Single-residue edits in a minibinder against Pseudomonas 3-carboxymuconate cyclase

The target is 3-carboxymuconate cyclase from Pseudomonas, possibly a single domain of it.

Target sequence: MVLEMTAQVAVFDYHDGVFKQTQLVDMKNKGVQEKNGGGALHTSPDGKFLYVTNRGDANQVVVFRIDQASGKLEEIQRRSLEGKEPREFAFDPTGKYMLFANQKSNQIVTVRRDPQSGKIGETVQKFDADSPSYLRFLTDK

Starting minibinder sequence: MRIEVPVKLPDDEEPRELEITYGPPLPPRLVEVEGREFRVSANGGVEELPYPDGSRRYLINLDN

Modelled complex:
Amino acid sequence: MVLEMTAQVAVFDYHDGVFKQTQLVDMKNKGVQEKNGGGALHTSPDGKFLYVTNRGDANQVVVFRIDQASGKLEEIQRRSLEGKEPREFAFDPTGKYMLFANQKSNQIVTVRRDPQSGKIGETVQKFDADSPSYLRFLTDK
Amino acid sequence: MRIEVPVKLPDDEEPRELEITYGPPLPPRLVEVEGREFRVSANGGVEELPYPDGSRRYLINLDN
């Protein structure tokens, strides 16, 4: 079997033992020949937005608004994470920043986040870290 | 395998402690959600959405 890396998110409703797939969204850039690879997936702390990284060649985060009634995803943004292999990310405790672990470029990239729109703003920090694959803030203790 | 580093964000008065893990990631894996198996990405493979009426909704980061 040929290994095929994909970058897709499936949305399911679950009720009374039954899964119903309601949506399938794709992180790949349309019309571009490039490798894709699902990275990390997390909802925002308030549950209103979804963030998904695409590894491979894109090295992007894709941002979706989550319809609170239906759970449908609406893509609102894509942007470069300015490095290679964004394997993981975390929100800071305030939710106003996101930190991305670019595993193959040995860096953490910090961007602003607007909690109201869910959109990612400018990069505000970068620092070196050896092959980062997981992040979390410890200050919530 | 893991380290803790201080990180001072632009609006912080004091640094916060960030845990960083490094090393090779785990391969794609099979996970069971409500009795059904999915092949998912190793990081953040399944997320349950907040749902105010008590029903459940799942986001699944497929890795085929």
């Amino acid at each position: 079997m040929v290994l095929e890396m994909t970058a897709q998110v499936a949305v399911f409703d679950y009720h009374d033992g039954v899964f119903k797939q309601t949506q399938l969204v794709d992180m790949k850039n349309k019309g571009v020949q490039e490798k894709n690879g699902g990275g990390a997936l997390h909802t925002s702390p308030d549950g209103k937005f979804l963030y998904v990284t695409n590894r491979g060649d894109a090295n992007q985060v894709v941002v979706f608004r989550i319809d609170q009634a239906s759970g449908k995803l609406e893509e609102i943004q894509r942007r470069s994470l300015e490095g290679k292999e964004p394997r993981e990310f975390a929100f800071d405790p305030t939710g106003k920043y996101m930190l991305f672990a670019n595993q193959k470029s040995n860096q953490i990239v910090t961007v602003r986040r607007d909690p109201q729109s869910g959109k990612i703003g400018e990069t505000v920090q970068k620092f070196d870290a050896d092959s980062p694959s997981y992040l979390r803030f410890l200050t919530d203790k | 395998m893991r380290i803790e580093v201080p990180v001072k964000l632009p609006d912080d008065e004091e640094p916060r402690e960030l845990e960083i893990t490094y090393g090779p990631p785990l391969p794609p894996r099979l996970v069971e959600v409500e009795g059904r198996e999915f092949r998912v990405s190793a990081n953040g493979g399944v997320e349950e959405l907040p749902y105010p009426d008590g029903s459940r909704r799942y986001l699944i980061n497929l890795d085929n």

All structures and binding outcomes described here are computed predictions, not measurements.

1. The L18->N mutant is predicted to underperform the starting sequence in binding the target. L18, on the binder's second strand, rests against target L99, L135, R136 and F137, a mostly hydrophobic patch. The mutant cannot be placed on the target with confidence, so its contacts are unknown. A reasonable inference is that a polar amide is costly to bury where leucine fits easily. The starting design remains the parent sequence, the one on which the next edit is made.

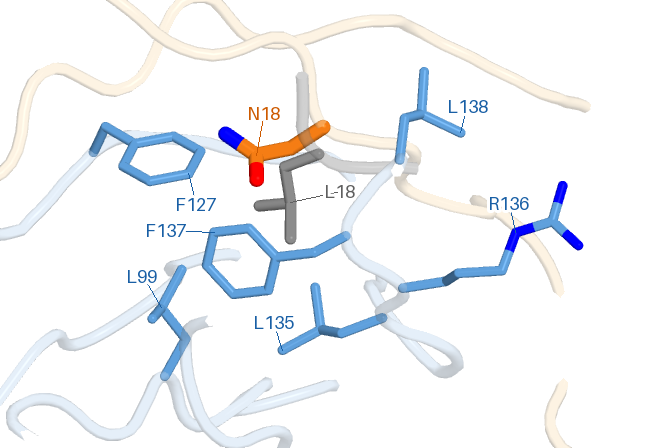
The binder edit L18->N, with the old side chain in gray, the new one in orange, and target residues including L99, L135, R136 and F137 in blue. Only one of the repeated predictions is pictured each time, with dashes for its possible hydrogen bonds; the text follows the consensus of the predictions, so the two can differ.

2. With Y22->Q, the modelled interface binds better than that of the parent sequence. At the end of the binder's second strand, Y22 simply lies against D130 in a target loop. Glutamine preserves that contact and adds a hydrogen bond to the D130 backbone. The flexible amide probably suits this polar loop because it can reach a main-chain group that the rigid aromatic side chain does not. The edit is carried forward.

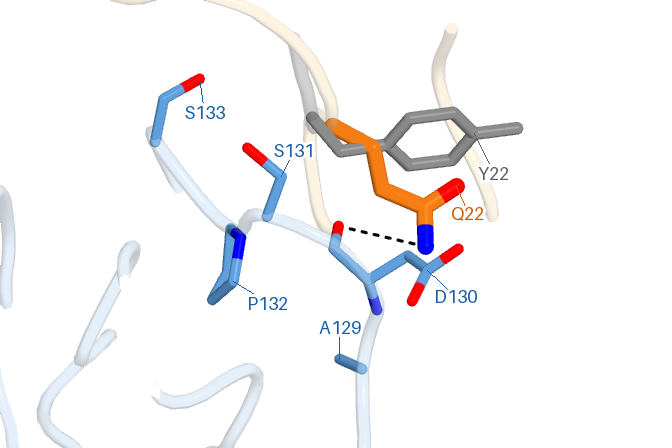
The binder edit Y22->Q beside target A129, D130, S131, P132 and S133.

3. The Q22->N mutant is expected to be about as good a binder as the parent sequence. Asparagine, though shorter by a methylene group, still hydrogen-bonds to the backbone of target D130. It also bonds to the D130 side chain, and its packing shifts from D130 to target S131. Either amide appears to serve, and the extra hydrogen bond brings no evident advantage. Q22 stays.

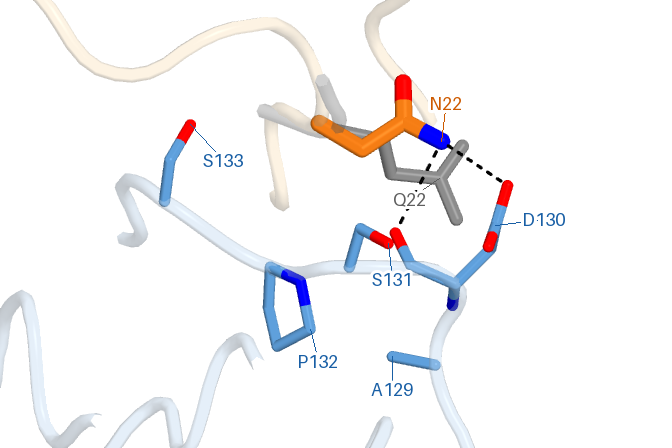
The binder edit Q22->N with the target segment from A129 to S133.

4. The E17->T mutant keeps its predicted affinity. On the binder's second strand, E17 forms a main-chain hydrogen bond with target L138 and leans against the same residue. Threonine does both as well. Since the hydrogen bond uses only backbone atoms, it can survive a change in side-chain shape and charge, and threonine's general preference for strands yields no clear benefit here. The edit is not adopted.

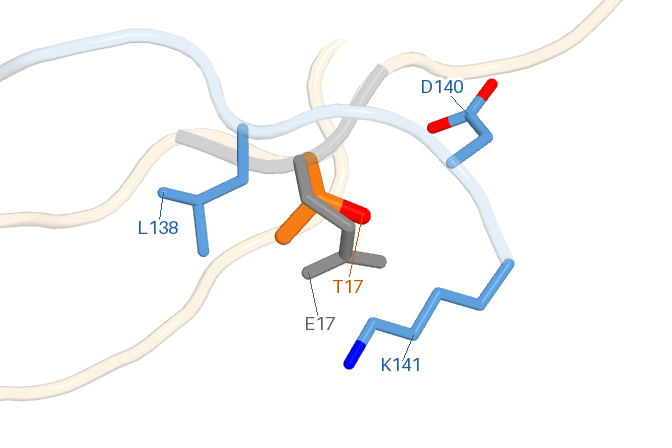
The binder edit E17->T near target L138, D140 and K141.

5. Computed binding of the E47->A mutant parallels that of the parent sequence. E47, on the binder's fifth strand, lies across target L41, H42 and T43, whereas alanine only grazes L41 and T43. Meanwhile, binder N43 gains a main-chain hydrogen bond with target L41. Either the glutamate contributes little or the new bond offsets its loss; this mutant cannot distinguish the two. E47 is retained.

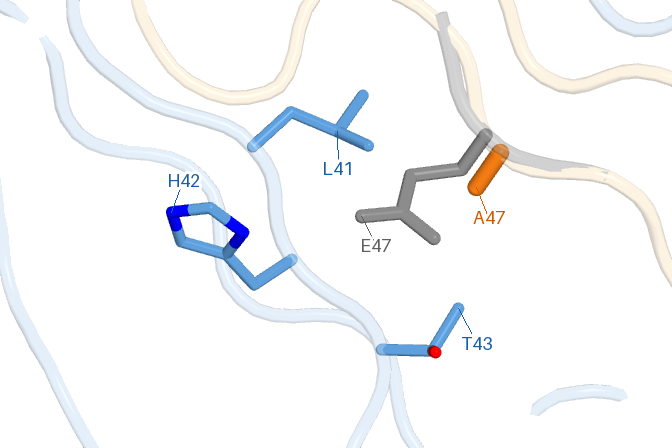
The binder edit E47->A alongside target L41, H42 and T43.

6. With E17->L, the interface is predicted to bind much as the parent sequence does. Leucine reproduces the backbone hydrogen bond and the packing that glutamate makes with target L138, and elsewhere binder E47 picks up a hydrogen bond to target T43. Placing one leucine beside another might promise a hydrophobic gain, but charged, polar and hydrophobic side chains have now fared alike at this position. The parent sequence is unchanged.

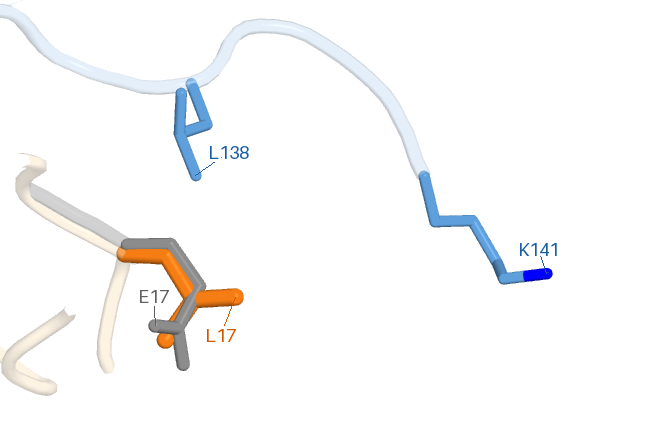
The binder edit E17->L with target L138 and K141.

7. The L26->A mutant is modelled as roughly the equal of the parent sequence as a binder. L26 sits in a binder loop and makes only glancing contact with target R87, while alanine has no persistent contact at all. The leucine seems too peripheral for its truncation to matter, and the edit is set aside.

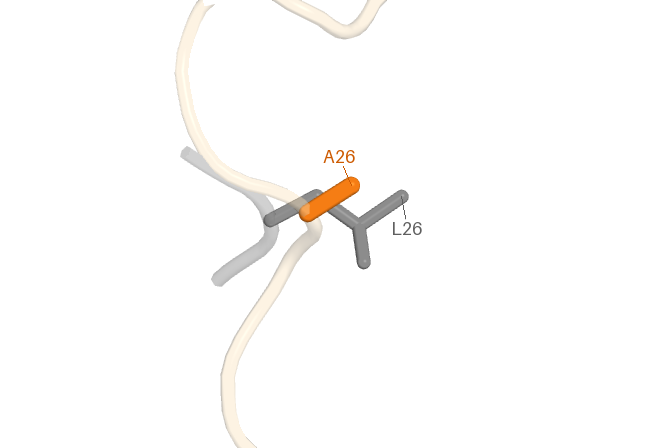
The binder edit L26->A, with no target residue near enough to be drawn.

8. The L59->F mutant gains predicted affinity. From the binder's sixth strand, L59 points into a hydrophobic pocket formed by target V11, L50 and L73. Phenylalanine holds these contacts and extends to target L41, T43 and I66. Nearby, binder L49 moves from target I66 to T43 and G47, and binder S55 comes against target H15. The likely explanation is that the larger ring fills nonpolar space that leucine leaves open. F59 joins Q22 in the parent sequence.

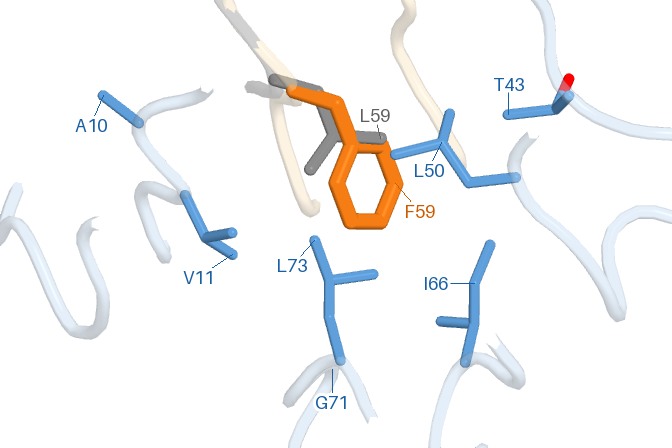
The binder edit L59->F among target residues including V11, T43, L50, I66 and L73.

9. In predicted binding, the N61->Q mutant is on a par with the parent sequence. N61, on the binder's sixth strand, hydrogen-bonds to the backbone of target G39 and touches L41. The longer glutamine bonds instead to the backbones of target A40 and T53, while lying against G38, A40 and L41. However, binder N43 loses its contact with target E88, and binder F59 its contact with target L41. The gains and losses may cancel, and N61 stays.

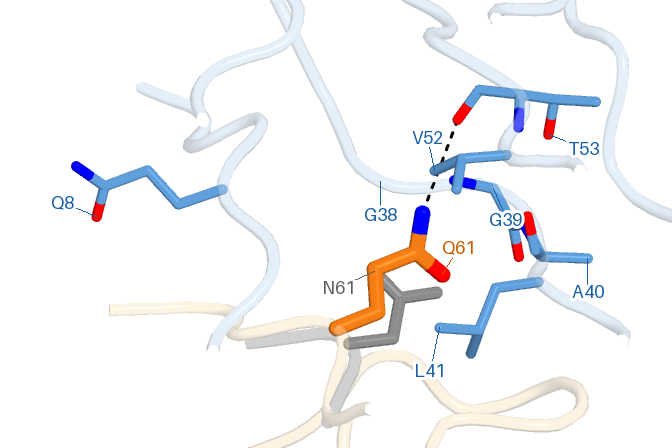
The binder edit N61->Q with target residues including G38, G39, A40, L41 and T53.

10. With R16->E, the computed interface binds about as well as before. R16, on the binder's second strand, rests on target P93 and F137. Glutamate maintains both contacts, although it brings a negative charge close to target D92. Tolerance of this charge reversal suggests that the position works mainly through the aliphatic part of its side chain. The edit is not carried forward.

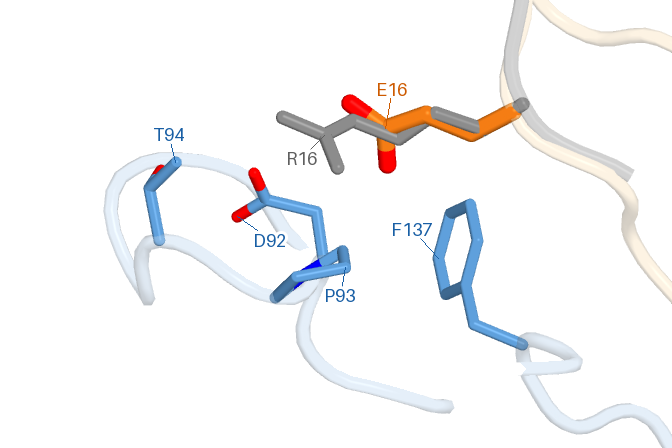
The binder edit R16->E near target D92, P93, T94 and F137.

11. The E34->P mutant is predicted to be a worse binder than the parent sequence. E34, in a binder loop, lies against the aromatic residues Y14 and F19 of the target, but proline reaches only Y14. Farther away, binder N43 loses its hydrogen bond to the backbone of target R87 and its contact with E88, although binder G44 gains a main-chain bond with target L41. Proline restricts the backbone and lacks an amide hydrogen, so the penalty may reflect a reshaped loop as well as the lost F19 contact. E34 is kept.

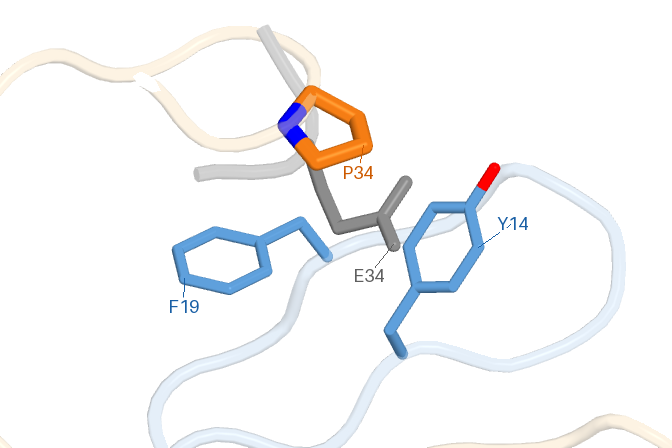
The binder edit E34->P beside target Y14 and F19.

12. The R16->L mutant is expected to retain the affinity of the parent sequence. Leucine sits against target P93 and F137, as arginine and glutamate do. All three offer a stretch of nonpolar carbon, which supports the inference that modest packing matters more here than charge. A fully hydrophobic side chain adds nothing evident, so R16 remains.

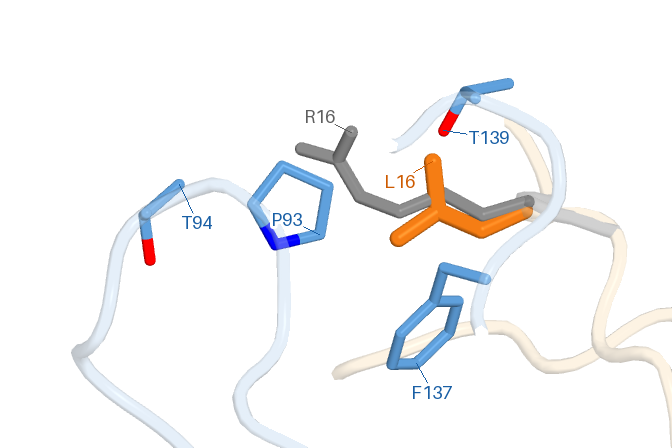
The binder edit R16->L with target P93, T94, F137 and T139.

13. Modelled binding of the P15->N mutant roughly matches that of the parent sequence. The position lies in the loop just before the binder's second strand, and neither residue engages the target consistently. Exchanging a rigid residue for a flexible, polar one appears to matter little at a site off the interface. P15 is left in place.

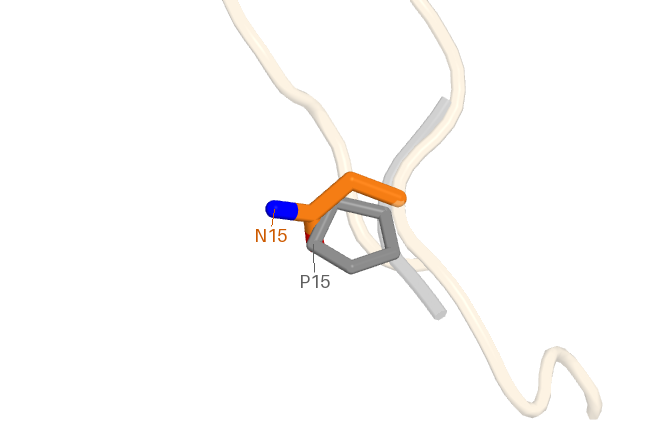
The binder edit P15->N, with no target residue within drawing range.

14. With R56->K, the interface shows no clear change in predicted binding. R56, on the binder's sixth strand, pairs its backbone with that of target Y14 and also packs against the tyrosine. Lysine conserves both interactions, along with the positive charge and a long aliphatic stem. The guanidinium group therefore seems dispensable, but with nothing gained the parent sequence keeps R56.

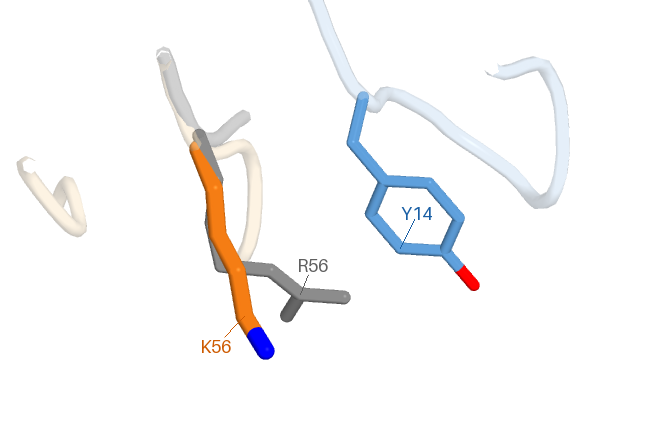
The binder edit R56->K next to target Y14.

15. The F59->G mutant is computed to be a far worse binder than the parent sequence. Phenylalanine occupies the pocket lined by target V11, L41, T43, L50, I66 and L73, whereas glycine merely brushes A10 and L41. The disruption spreads: binder E34 loses target Y14, and binder R36 and F38 both lose target F19. A salt bridge appears between binder D63 and target R55, while binder R2 approaches the similarly charged target R136. The order of glycine, leucine and phenylalanine suggests that predicted affinity rises as the pocket is filled, though glycine may also loosen the sixth strand. F59 is retained.

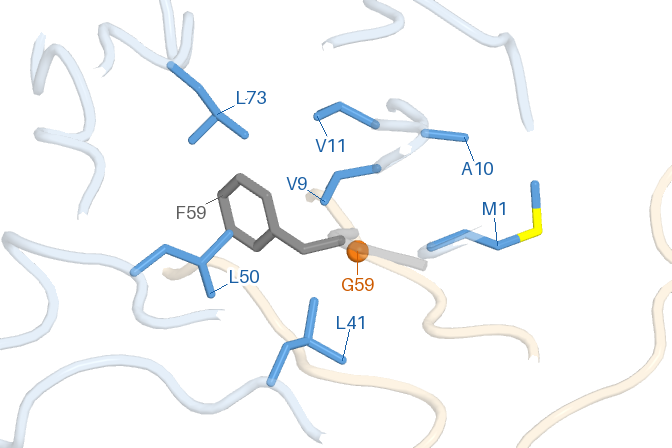
The binder edit F59->G among target residues including A10, V11, L41, L50 and L73.

16. The E17->G mutant gains predicted affinity over the parent sequence. Glycine keeps the main-chain hydrogen bond with target L138 but gives up the packing that glutamate makes, in this parent, with target L138 and K141. Elsewhere, binder I20 gains contact with target L135, and binder N43 forms a backbone hydrogen bond with target L41. Binder L18 loses contact with target R136, and binder G23 loses its hydrogen bond to target Q103. These exchanges do not clearly explain the improvement. Since threonine and leucine make no difference in an earlier parent, removing the side chain altogether may let the strand settle differently. The edit is carried forward.

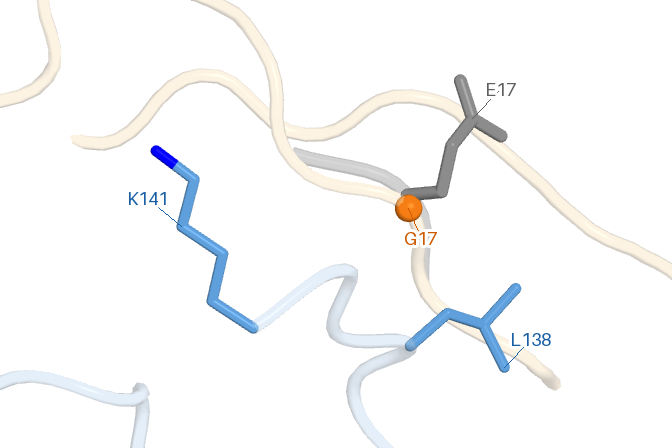
The binder edit E17->G beside target L138 and K141.

The best design overall is Y22->Q + L59->F + E17->G. It is predicted to bind far better than the starting sequence, and its interface is modelled with confidence.

Final minibinder sequence: MRIEVPVKLPDDEEPRGLEITQGPPLPPRLVEVEGREFRVSANGGVEELPYPDGSRRYFINLDN

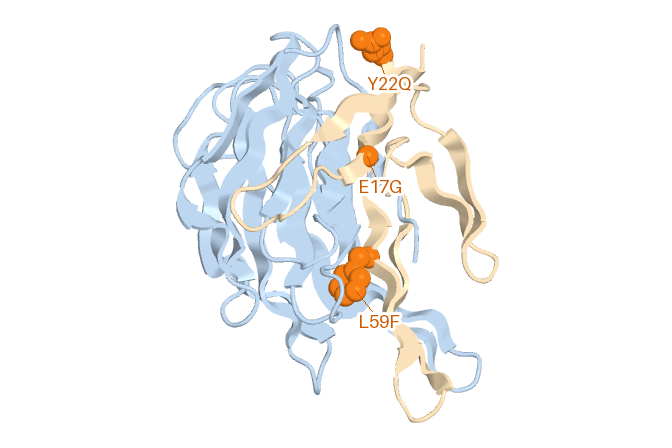
The whole final complex, with the target in pale blue, the binder in pale orange and the changes Y22->Q + L59->F + E17->G as orange spheres.

The predictions favor a binder that pairs backbone to backbone with two target strands and places hydrophobic side chains beside each pairing. The binder's sixth strand and the loop after it run along target Q8 to Y14, anchored by binder position 59 in the pocket around target V11, L50, I66 and L73. A large hydrophobic residue is preferred there, and phenylalanine is the best of those tried. The binder's second strand runs along target S133 to L138, with binder L18 against target L99, L135 and F137, where a nonpolar side chain appears to be needed. Binder I20, F38 and Y58 supply further packing in the models, although no edit tests them.

At the margins, the predictions favor an amide at binder position 22, either glutamine or asparagine, that can reach the backbone of target D130. They also favor glycine at binder position 17, for reasons that remain uncertain. Binder positions 15, 16, 26, 47, 56 and 61 tolerate the replacements tried without benefiting from them. The changes to avoid in the binder are a polar residue such as asparagine at 18, proline in the loop at 34 and, above all, loss of the pocket-filling side chain at 59.